# Side-chain preferences of a minibinder against a PpiC domain-containing protein

## The starting design

The target is a PpiC domain-containing protein, possibly one domain of it, and the binder is a helical protein of 89 residues. All structures and binding effects here are computed, with none measured by experiment.

Target sequence: MDDVDVKDEEAKEVYEQNKDKYISDEKVSAKHILVDDEEKCKEIKEEIDNGLDFSDAAAKYSSCPSSKKGGRLGEFGKGQMVPEFEEVAFNMEEGEISDPVKSQFGYHIIQLDKKVPAEQKSFNEVKDQVKQQLVQQKQFQVYNDNVQKLRGKYNVEMDPKEIIS

Starting binder: SRDYKKEILEILQEMREAEDEEDIIELAEELLDLFREMLEDAADDDDEEDAKQLYKAFKRMTRPLRELIKHKNKKEIIRTVLSAVLLLF

This is the structural model for those sequences.
């Protein structure tokens, strides 16, 4: 394959024409409590509603190692969590604490800490990505041009109408 | 000591990069074997209630994960296992 190069100005122009493709993923930051039993989960939710701190509840009741971190999960985007959890988390407001959520892992209580909206990425953030995409596009065009040249050469040499004469 | 979280994440990364369905199935079977080893170590780790709860959660995954493997659903295999890592570890 020929080595193609892309200038910053060309990459900037592609970025400006395709800005909608350079939007960051929506993310949330959350905490959770996981227990095996639905009724226990409801009782814990009531304790939280009555003043028990969420991180303290996680440390006290949650059945997984994240309890040592107050239930903190960090940031995650769509496609990273099982659907039942994701659907609830991404439709919550910051600071909201969910009712029990069933998943294959048990029953969760979710606290949404932060919403990170989808944002337009700047050209400088994505310049290398844009350049790489343009290099691939140019390499594909070179390939297609070579295939078309071969088809043209092959068709001329193999045209049945020429042979019949 | 052995870092099961890191090993799981490494297998998931290999699975993301794999294009061949046979490679994806092989990596998924490696995940199941790794879960079995993790569960055996957790059973031997006396006094760690967290290890027992982790065991129960991953044991529940085995049947659904085998169905995803049977149907060669790379995207859902990765999503399910990544969710377990994020939610449980």
């Amino acid at each position: 394959m020929d080595d193609v190069d892309v200038k910053d100005e060309e990459a900037k122009e592609v970025y400006e024409q395709n800005k909608d493709k350079y939007i960051s993923d929506e993310k949330v930051s959350a905490k959770h409590i996981l227990v095996d039993d639905e009724e226990k989960c409801k009782e814990i939710k009531e304790e939280i509603d009555n003043g028990l701190d969420f991180s303290d509840a996680a440390a006290k009741y949650s059945s997984c190692p994240s309890s040592k971190k107050g239930g903190r999960l960090g940031e995650f985007g769509k496609g990273q969590m099982v659907p039942e959890f994701e659907e609830v988390a991404f439709n919550m407001e910051e600071g909201e604490i969910s009712d029990p959520v069933k998943s294959q892992f048990g029953y969760h209580i979710i606290q949404l800490d932060k919403k990170v909206p989808a944002e337009q990425k700047s050209f400088n953030e994505v310049k290398d990505q844009v350049k790489q995409q343009l290099v691939q596009q140019k390499q594909f065009q070179v390939y297609n041009d070579n295939v078309q040249k071969l088809r043209g050469k092959y068709n001329v040499e193999m045209d049945p109408k020429e042979i019949i004469s | 000591s052995r870092d099961y979280k890191k090993e799981i994440l490494e297998i998931l990364q290999e699975m993301r990069e794999a294009e061949d369905e046979e490679d994806i199935i092989e990596l998924a079977e490696e995940l199941l074997d790794l879960f079995r080893e993790m569960l055996e170590d957790a059973a031997d780790d006396d006094d760690e209630e967290d290890a027992k709860q982790l065991y129960k959660a991953f044991k529940r995954m085995t049947r659904p994960l085998r169905e995803l493997i049977k149907h060669k659903n790379k995207k859902e295999i990765i999503r399910t296992v990544l969710s377990a890592v994020l939610l449980l570890f």

The binder sits on the target through helices 3 and 4. In helix 3, D50 and R60 form salt bridges with target K68 and D36, while M61 rests on target F105. Helix 4 follows the target's G79–P83 segment: binder R79 pairs with target E86, S83 hydrogen-bonds to the backbone of target Q80 and V82, and L82, L86 and L87 supply nonpolar contact.

Each round mutates the best design so far, the incumbent, and is compared with it. Mutations always refer to the binder.

## Helix 4 and the adjoining face of helix 3

In round 1, it would seem that L82Y/S83I/L86I leaves predicted affinity much lower. The original residues lie against target Q80, M81 and F105, and isoleucine cannot reproduce the side-chain hydrogen bonding of S83. The variant has no reliable modelled pose, however, so the loss cannot be traced to any one mutation. The starting design stays.

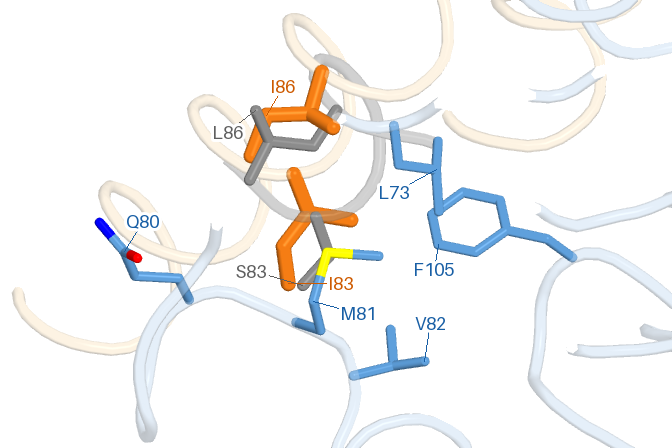
S83I and L86I near target Q80, M81 and F105, with old side chains in gray, new ones in orange and target residues in blue. Each close-up shows one of several predicted models, with close polar atoms joined by dashes; the description keeps to bonds found in a majority of the models.

Carrying Q53D/L82H in round 2, the binder is expected to attach about as firmly as before. Q53 only grazes target S63, and the aspartate similarly brushes target P65 and K68 without forming a salt bridge. Histidine at 82 rests on target Q80 as leucine does. The incumbent is unchanged.

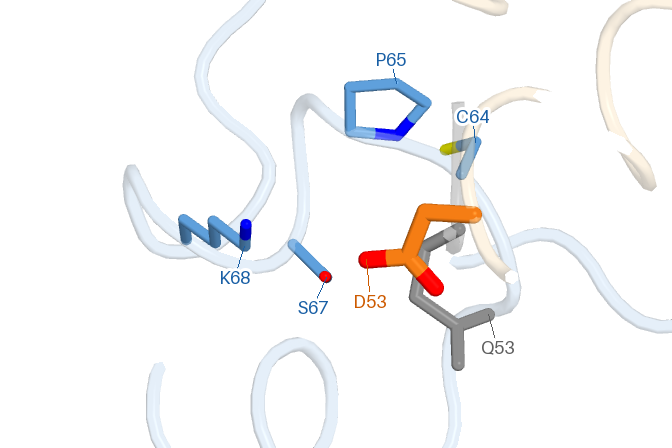
Q53D near target P65 and K68, with the old binder laid onto the new pose.

With R79V/F89R in round 3, the binder is predicted to bind far more loosely. No dependable pose emerges, but a short, neutral valine could not replace the arginine's salt bridge to target E86 or its hydrogen bond to the M81 backbone. Binder F89 bonds to target K69 through its backbone, so the role of that side chain is unclear. Both mutations are dropped.

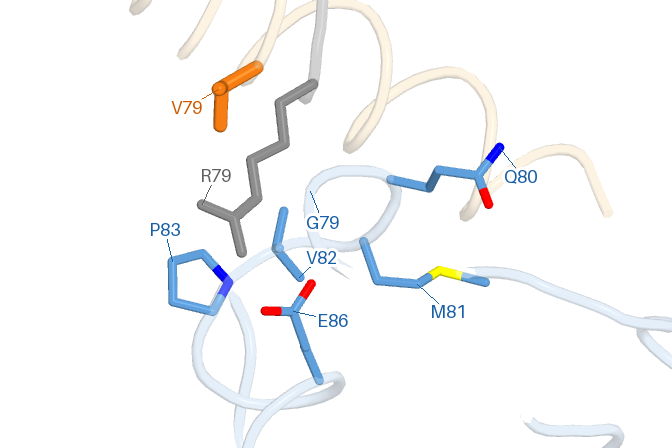
R79V near target M81, P83 and E86, with the variant laid onto the earlier design's pose.

In round 4, A57L/L82Y appears to leave computed affinity much higher. Alanine at 57 makes no lasting contact, whereas leucine reaches target F105, plausibly covering more of its nonpolar ring. Tyrosine at 82 keeps the contact with target Q80. Nearby, binder Q53 gains a hydrogen bond to the target C64 backbone and L86 meets target F76, although L87 loses its hydrogen bond to target H32. The pair shares the credit and gives the new incumbent.

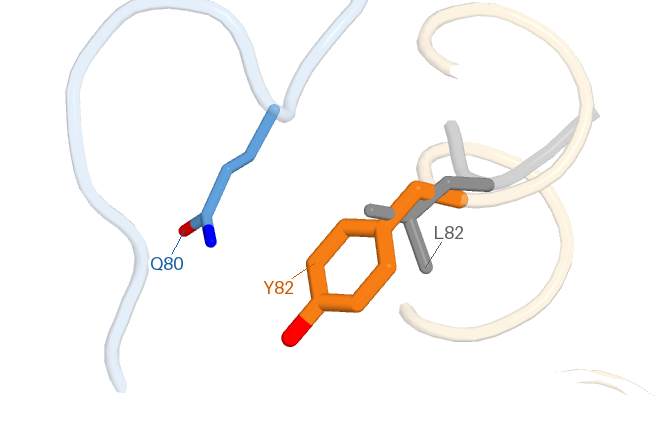
L82Y beside target Q80.

## Around target F105 and the charged rim

Carrying S83Y/L87F in round 5, the binder is expected to attach much less firmly. S83 lies against target M81 and F105, and L87 against C64 and F105. Two aromatic rings may overcrowd this closely fitted region, though the model offers no trustworthy pose to confirm it. The variant is discarded.

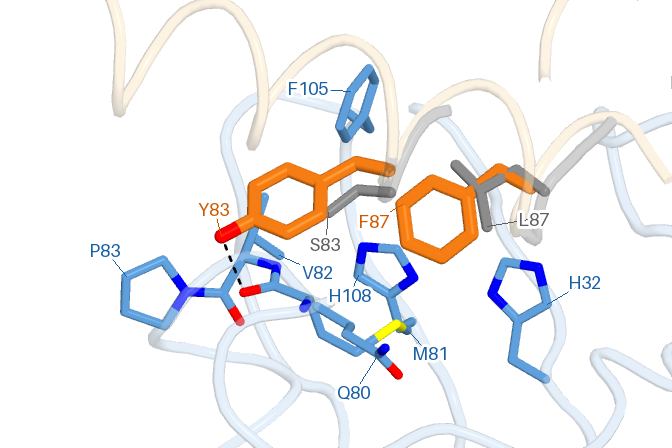
L87F and S83Y near target H32, M81 and F105.

With L57F/R60T in round 6, modelled binding is looser. Phenylalanine at 57 keeps target F105 and adds P65. Threonine at 60 also touches F105, but gives up the arginine's salt bridge and backbone hydrogen bond with target D36. The missing charge may outweigh the added packing, and the incumbent stands.

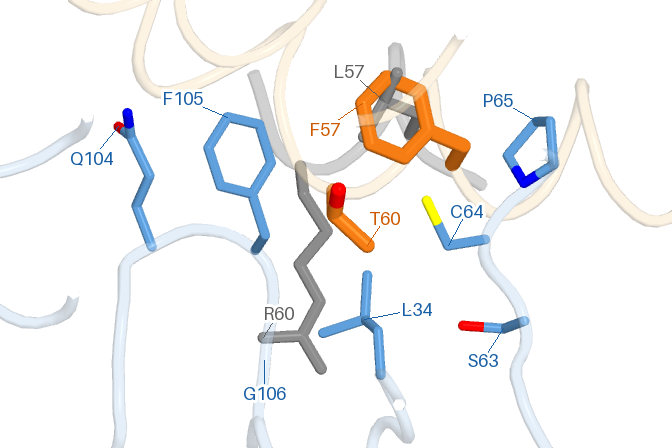
R60T and L57F near target P65, Q104 and F105.

In round 7, it would seem that A18V/R60K leaves predicted affinity about where it was. Position 18, in a loop, has no steady contact with either side chain. Lysine at 60 keeps the positive charge and the contact with target F105, but here makes no salt bridge to D36. The contacts do not explain why this costs so little. The pair is not retained.

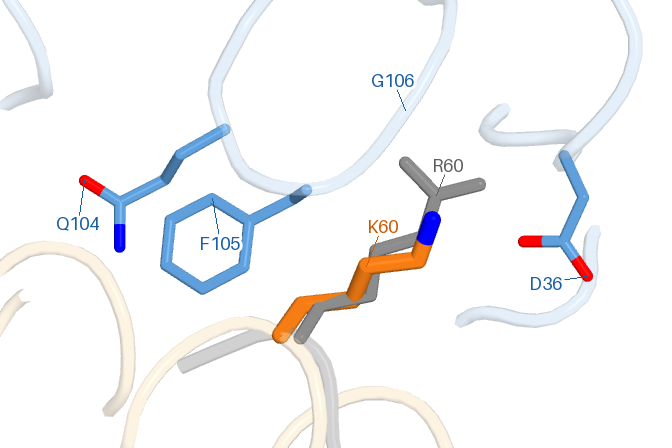
R60K near target D36, Q104 and F105.

Carrying E37D/E48K/D50E in round 8, the binder is predicted to attach far less firmly. Positions 37 and 48 stay clear of the target, and glutamate at 50 preserves the salt bridge to target K68. Binder R60 loses its hydrogen bond to the target D36 backbone, which hardly accounts for so large a drop. The incumbent remains.

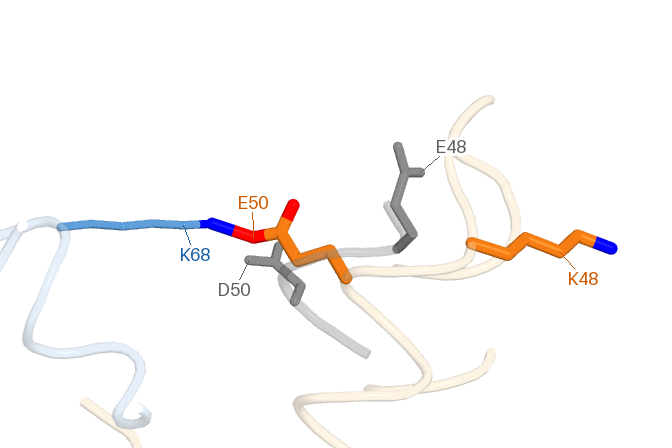
D50E and E48K, shown with target K68.

With P64Y/R79Q/T80Q in round 9, computed binding is much looser. Binder P64 and T80 make only glancing contact near target Q104, while glutamine at 79 removes the charge that pairs with target E86. That charge is a plausible cause, but no pose is reliable enough to test the idea, and all three mutations are set aside.

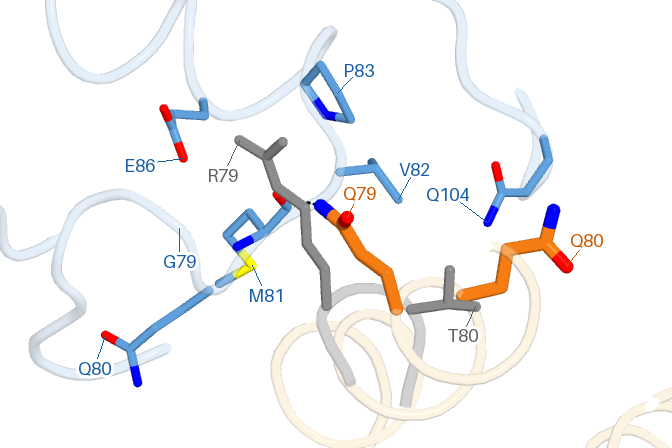
R79Q and T80Q near target M81, E86 and Q104.

## The patch around target M81 and its neighbors

In round 10, R60K/L86I appears to leave predicted affinity higher. Leucine at 86 touches target F76 and M81, and isoleucine extends this to L73 and Q80, suggesting that its branched shape suits the largely nonpolar patch. Lysine at 60 now pairs with target D36, and binder Q53 gains a hydrogen bond to target K68. Since R60K has little apparent effect in round 7, L86I is the likelier contributor, though it is not tested alone. Both are carried forward.

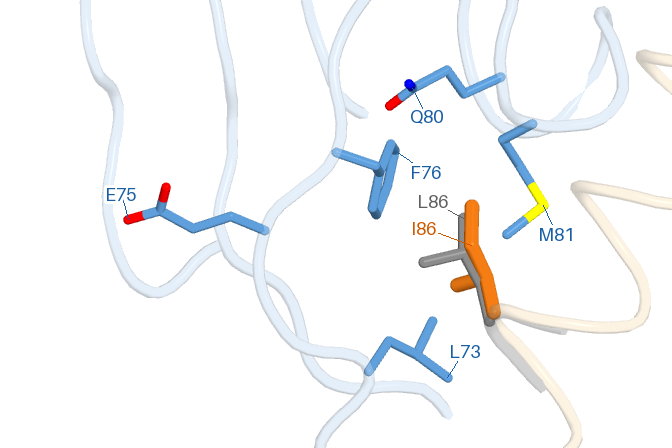
L86I among target L73, F76, Q80 and M81.

Carrying R79Q/I86R/L88F in round 11, the binder is expected to attach much less firmly. Glutamine at 79 reduces the salt bridge with target E86 to a hydrogen bond. Arginine at 86 bonds to the backbone of target L73 and E75 but keeps only M81 from the isoleucine's packing. Phenylalanine at 88 newly reaches target C64 and F105, while binder Q53 loses hydrogen bonds to target C64 and S67. The gains apparently fail to offset the losses, and the variant is rejected.

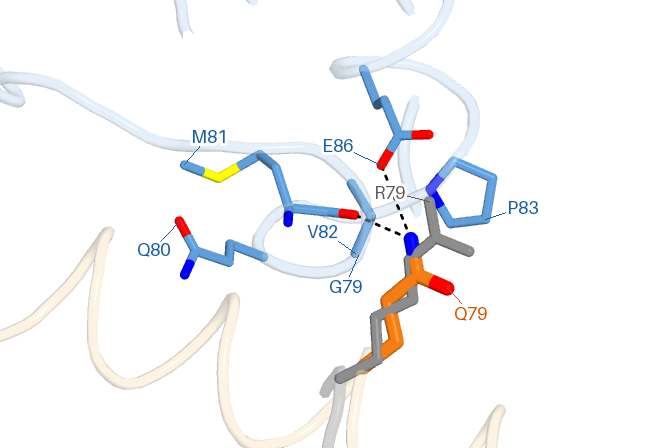
R79Q near target M81, P83 and E86.

With R79L/L87M in round 12, the binder is predicted to bind far more loosely. Leucine at 79 lies along target Q80 to P83 but cannot form the arginine's polar bonds, and binder S83 loses its hydrogen bonds to target Q80. Methionine at 87 keeps target C64 and F105 and adds H32. Nonpolar contact seems a poor substitute for arginine at 79, and the incumbent is kept.

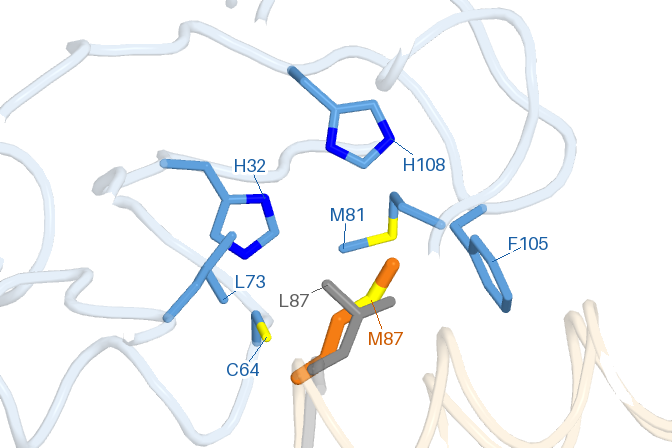
L87M near target H32, C64 and F105.

In round 13, it would seem that L57I/S83D leaves computed affinity much lower. Both original residues touch target F105. Aspartate at 83 would put a negative charge against that ring and M81, which is probably costly, and isoleucine at 57 may fit differently from leucine. Without a credible pose these remain conjectures. Neither mutation is kept.

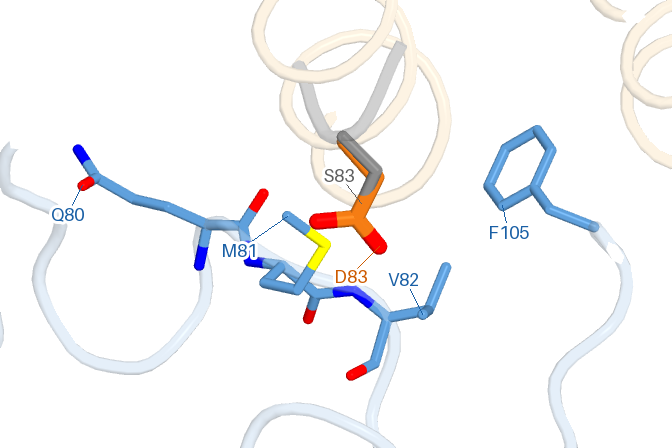
S83D near target Q80, M81 and F105, with the variant laid onto the earlier design's pose.

## The polar contacts of helix 3 and the length of helix 4

Carrying D47A/K60Q in round 14, the binder is expected to attach far less firmly. Loop position 47 has no steady contact before or after. Glutamine at 60 still rests on target F105 but loses the salt bridge to D36, and binder Q53 loses hydrogen bonds to target C64 and K68. As in round 6, the result suggests a preference for positive charge at 60. The incumbent holds.

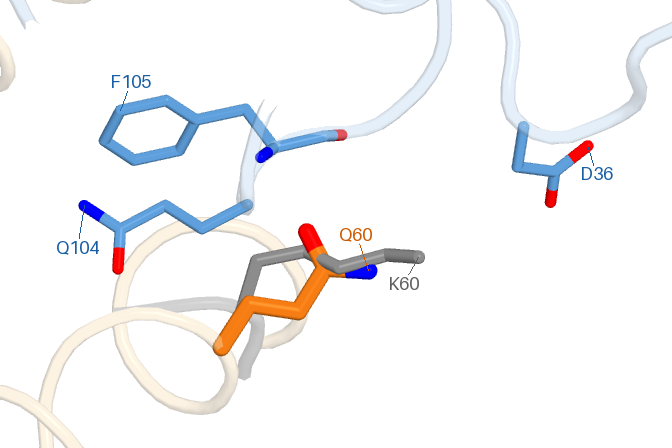
K60Q near target D36, Q104 and F105.

With M61L/Y82T/I86Y in round 15, modelled binding is much as before. Leucine at 61 stays on target F105, and threonine at 82 on Q80. Tyrosine at 86 gives up target L73 but retains F76, Q80 and M81, adding hydrogen bonds to Q80 and the E75 backbone. These positions seem tolerant when most packing survives, but the variant is not adopted.

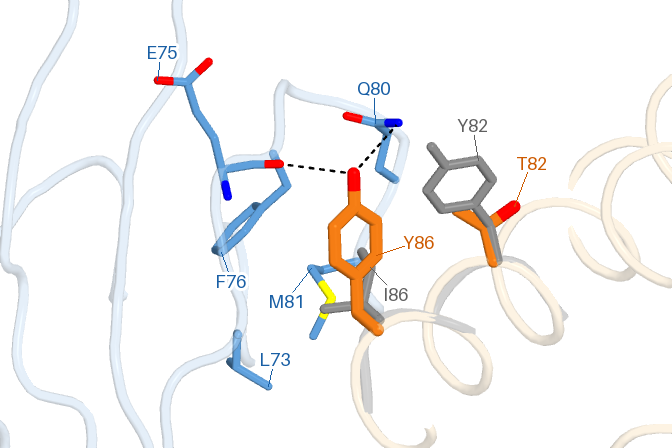
I86Y and Y82T near target E75, F76, Q80 and M81.

In round 16, K56A/R79K appears to leave predicted affinity much lower. Alanine at 56 removes light contact with target D36 and S63. Lysine at 79 keeps the charge yet touches only target G79, losing the E86 salt bridge and the M81 backbone bond. Arginine's reach and broad hydrogen-bonding head therefore probably matter as well as its charge. The incumbent is unchanged.

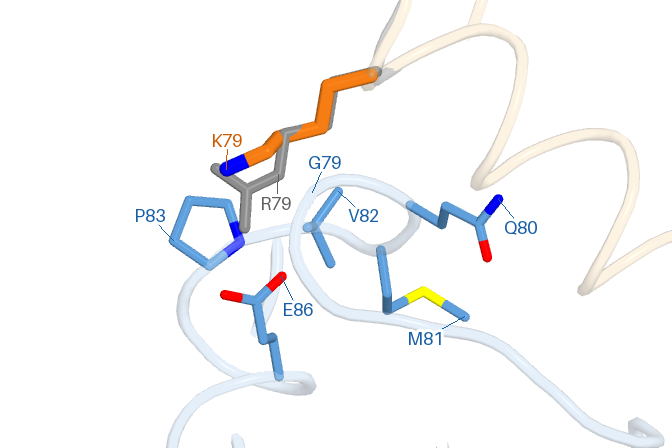
R79K near target G79, M81 and E86.

Carrying K52R/Q53N/S83I in round 17, the binder is predicted to attach more firmly, and it becomes the incumbent. Position 52 remains off the interface, and the shorter asparagine at 53 keeps only target S63. Isoleucine at 83 trades the serine's hydrogen bonds for nonpolar packing on target M81, V82 and F105. Binder K56 now pairs with target D36, and K60 gains hydrogen bonds with Q104 and the F105 backbone. These gains may outweigh the lost bonds, though no mutation is isolated.

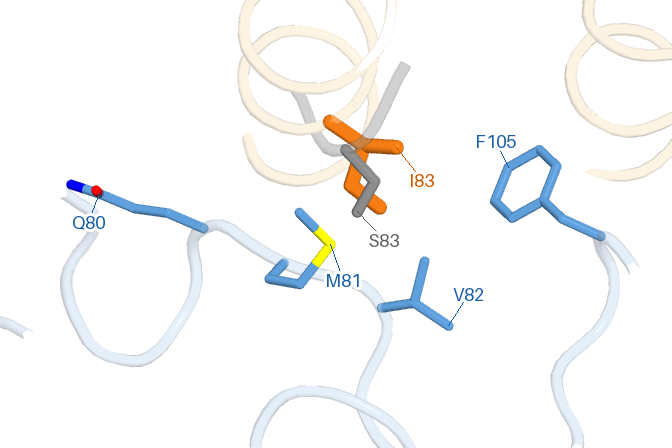
S83I among target Q80, M81, V82 and F105.

## The resulting interface

The best design overall comes from round 17 and carries K52R/Q53N/A57L/R60K/L82Y/S83I/L86I. Its interface is confidently modelled, and its predicted binding is far stronger than that of the starting design. It includes all three mutations of round 1, so their effect appears to depend on the surrounding sequence.

Final binder: SRDYKKEILEILQEMREAEDEEDIIELAEELLDLFREMLEDAADDDDEEDARNLYKLFKKMTRPLRELIKHKNKKEIIRTVYIAVILLF

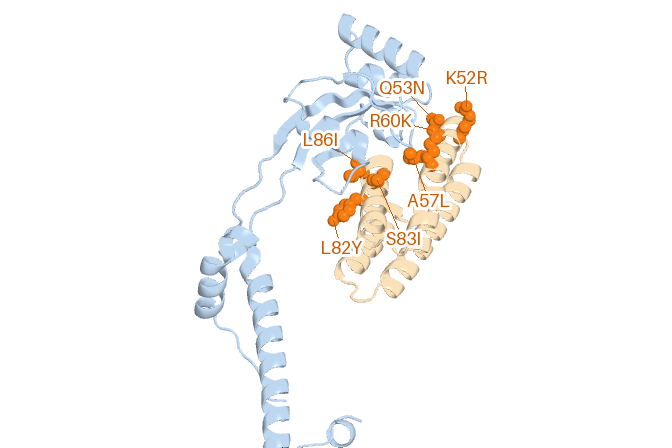
The whole final complex, with the target in pale blue, the binder in pale orange and side chains that differ from the start as orange spheres.

## What the target favors

The predictions favor a nonpolar center over target F105 and M81, built from binder L57, M61, I83, I86 and L87. Medium-sized aliphatic side chains suit it, and serine is also workable at 83. Position 86 accommodates tyrosine, position 61 leucine, and position 82 several side chains against target Q80.

Around this center, they favor complementary charges: arginine at binder position 79 for target E86 and the M81 backbone, lysine or arginine at 60 and lysine at 56 for target D36, and an acidic residue at 50 facing target K68.

Every variant that replaces R79, even with lysine, is predicted to bind much more weakly. The predictions also disfavor neutral residues at 60, aspartate at 83, arginine at 86, and paired aromatic rings at 83 and 87. Each of these is seen only alongside other mutations, so the most consistently supported advice is to keep R79 and a positive charge at 60.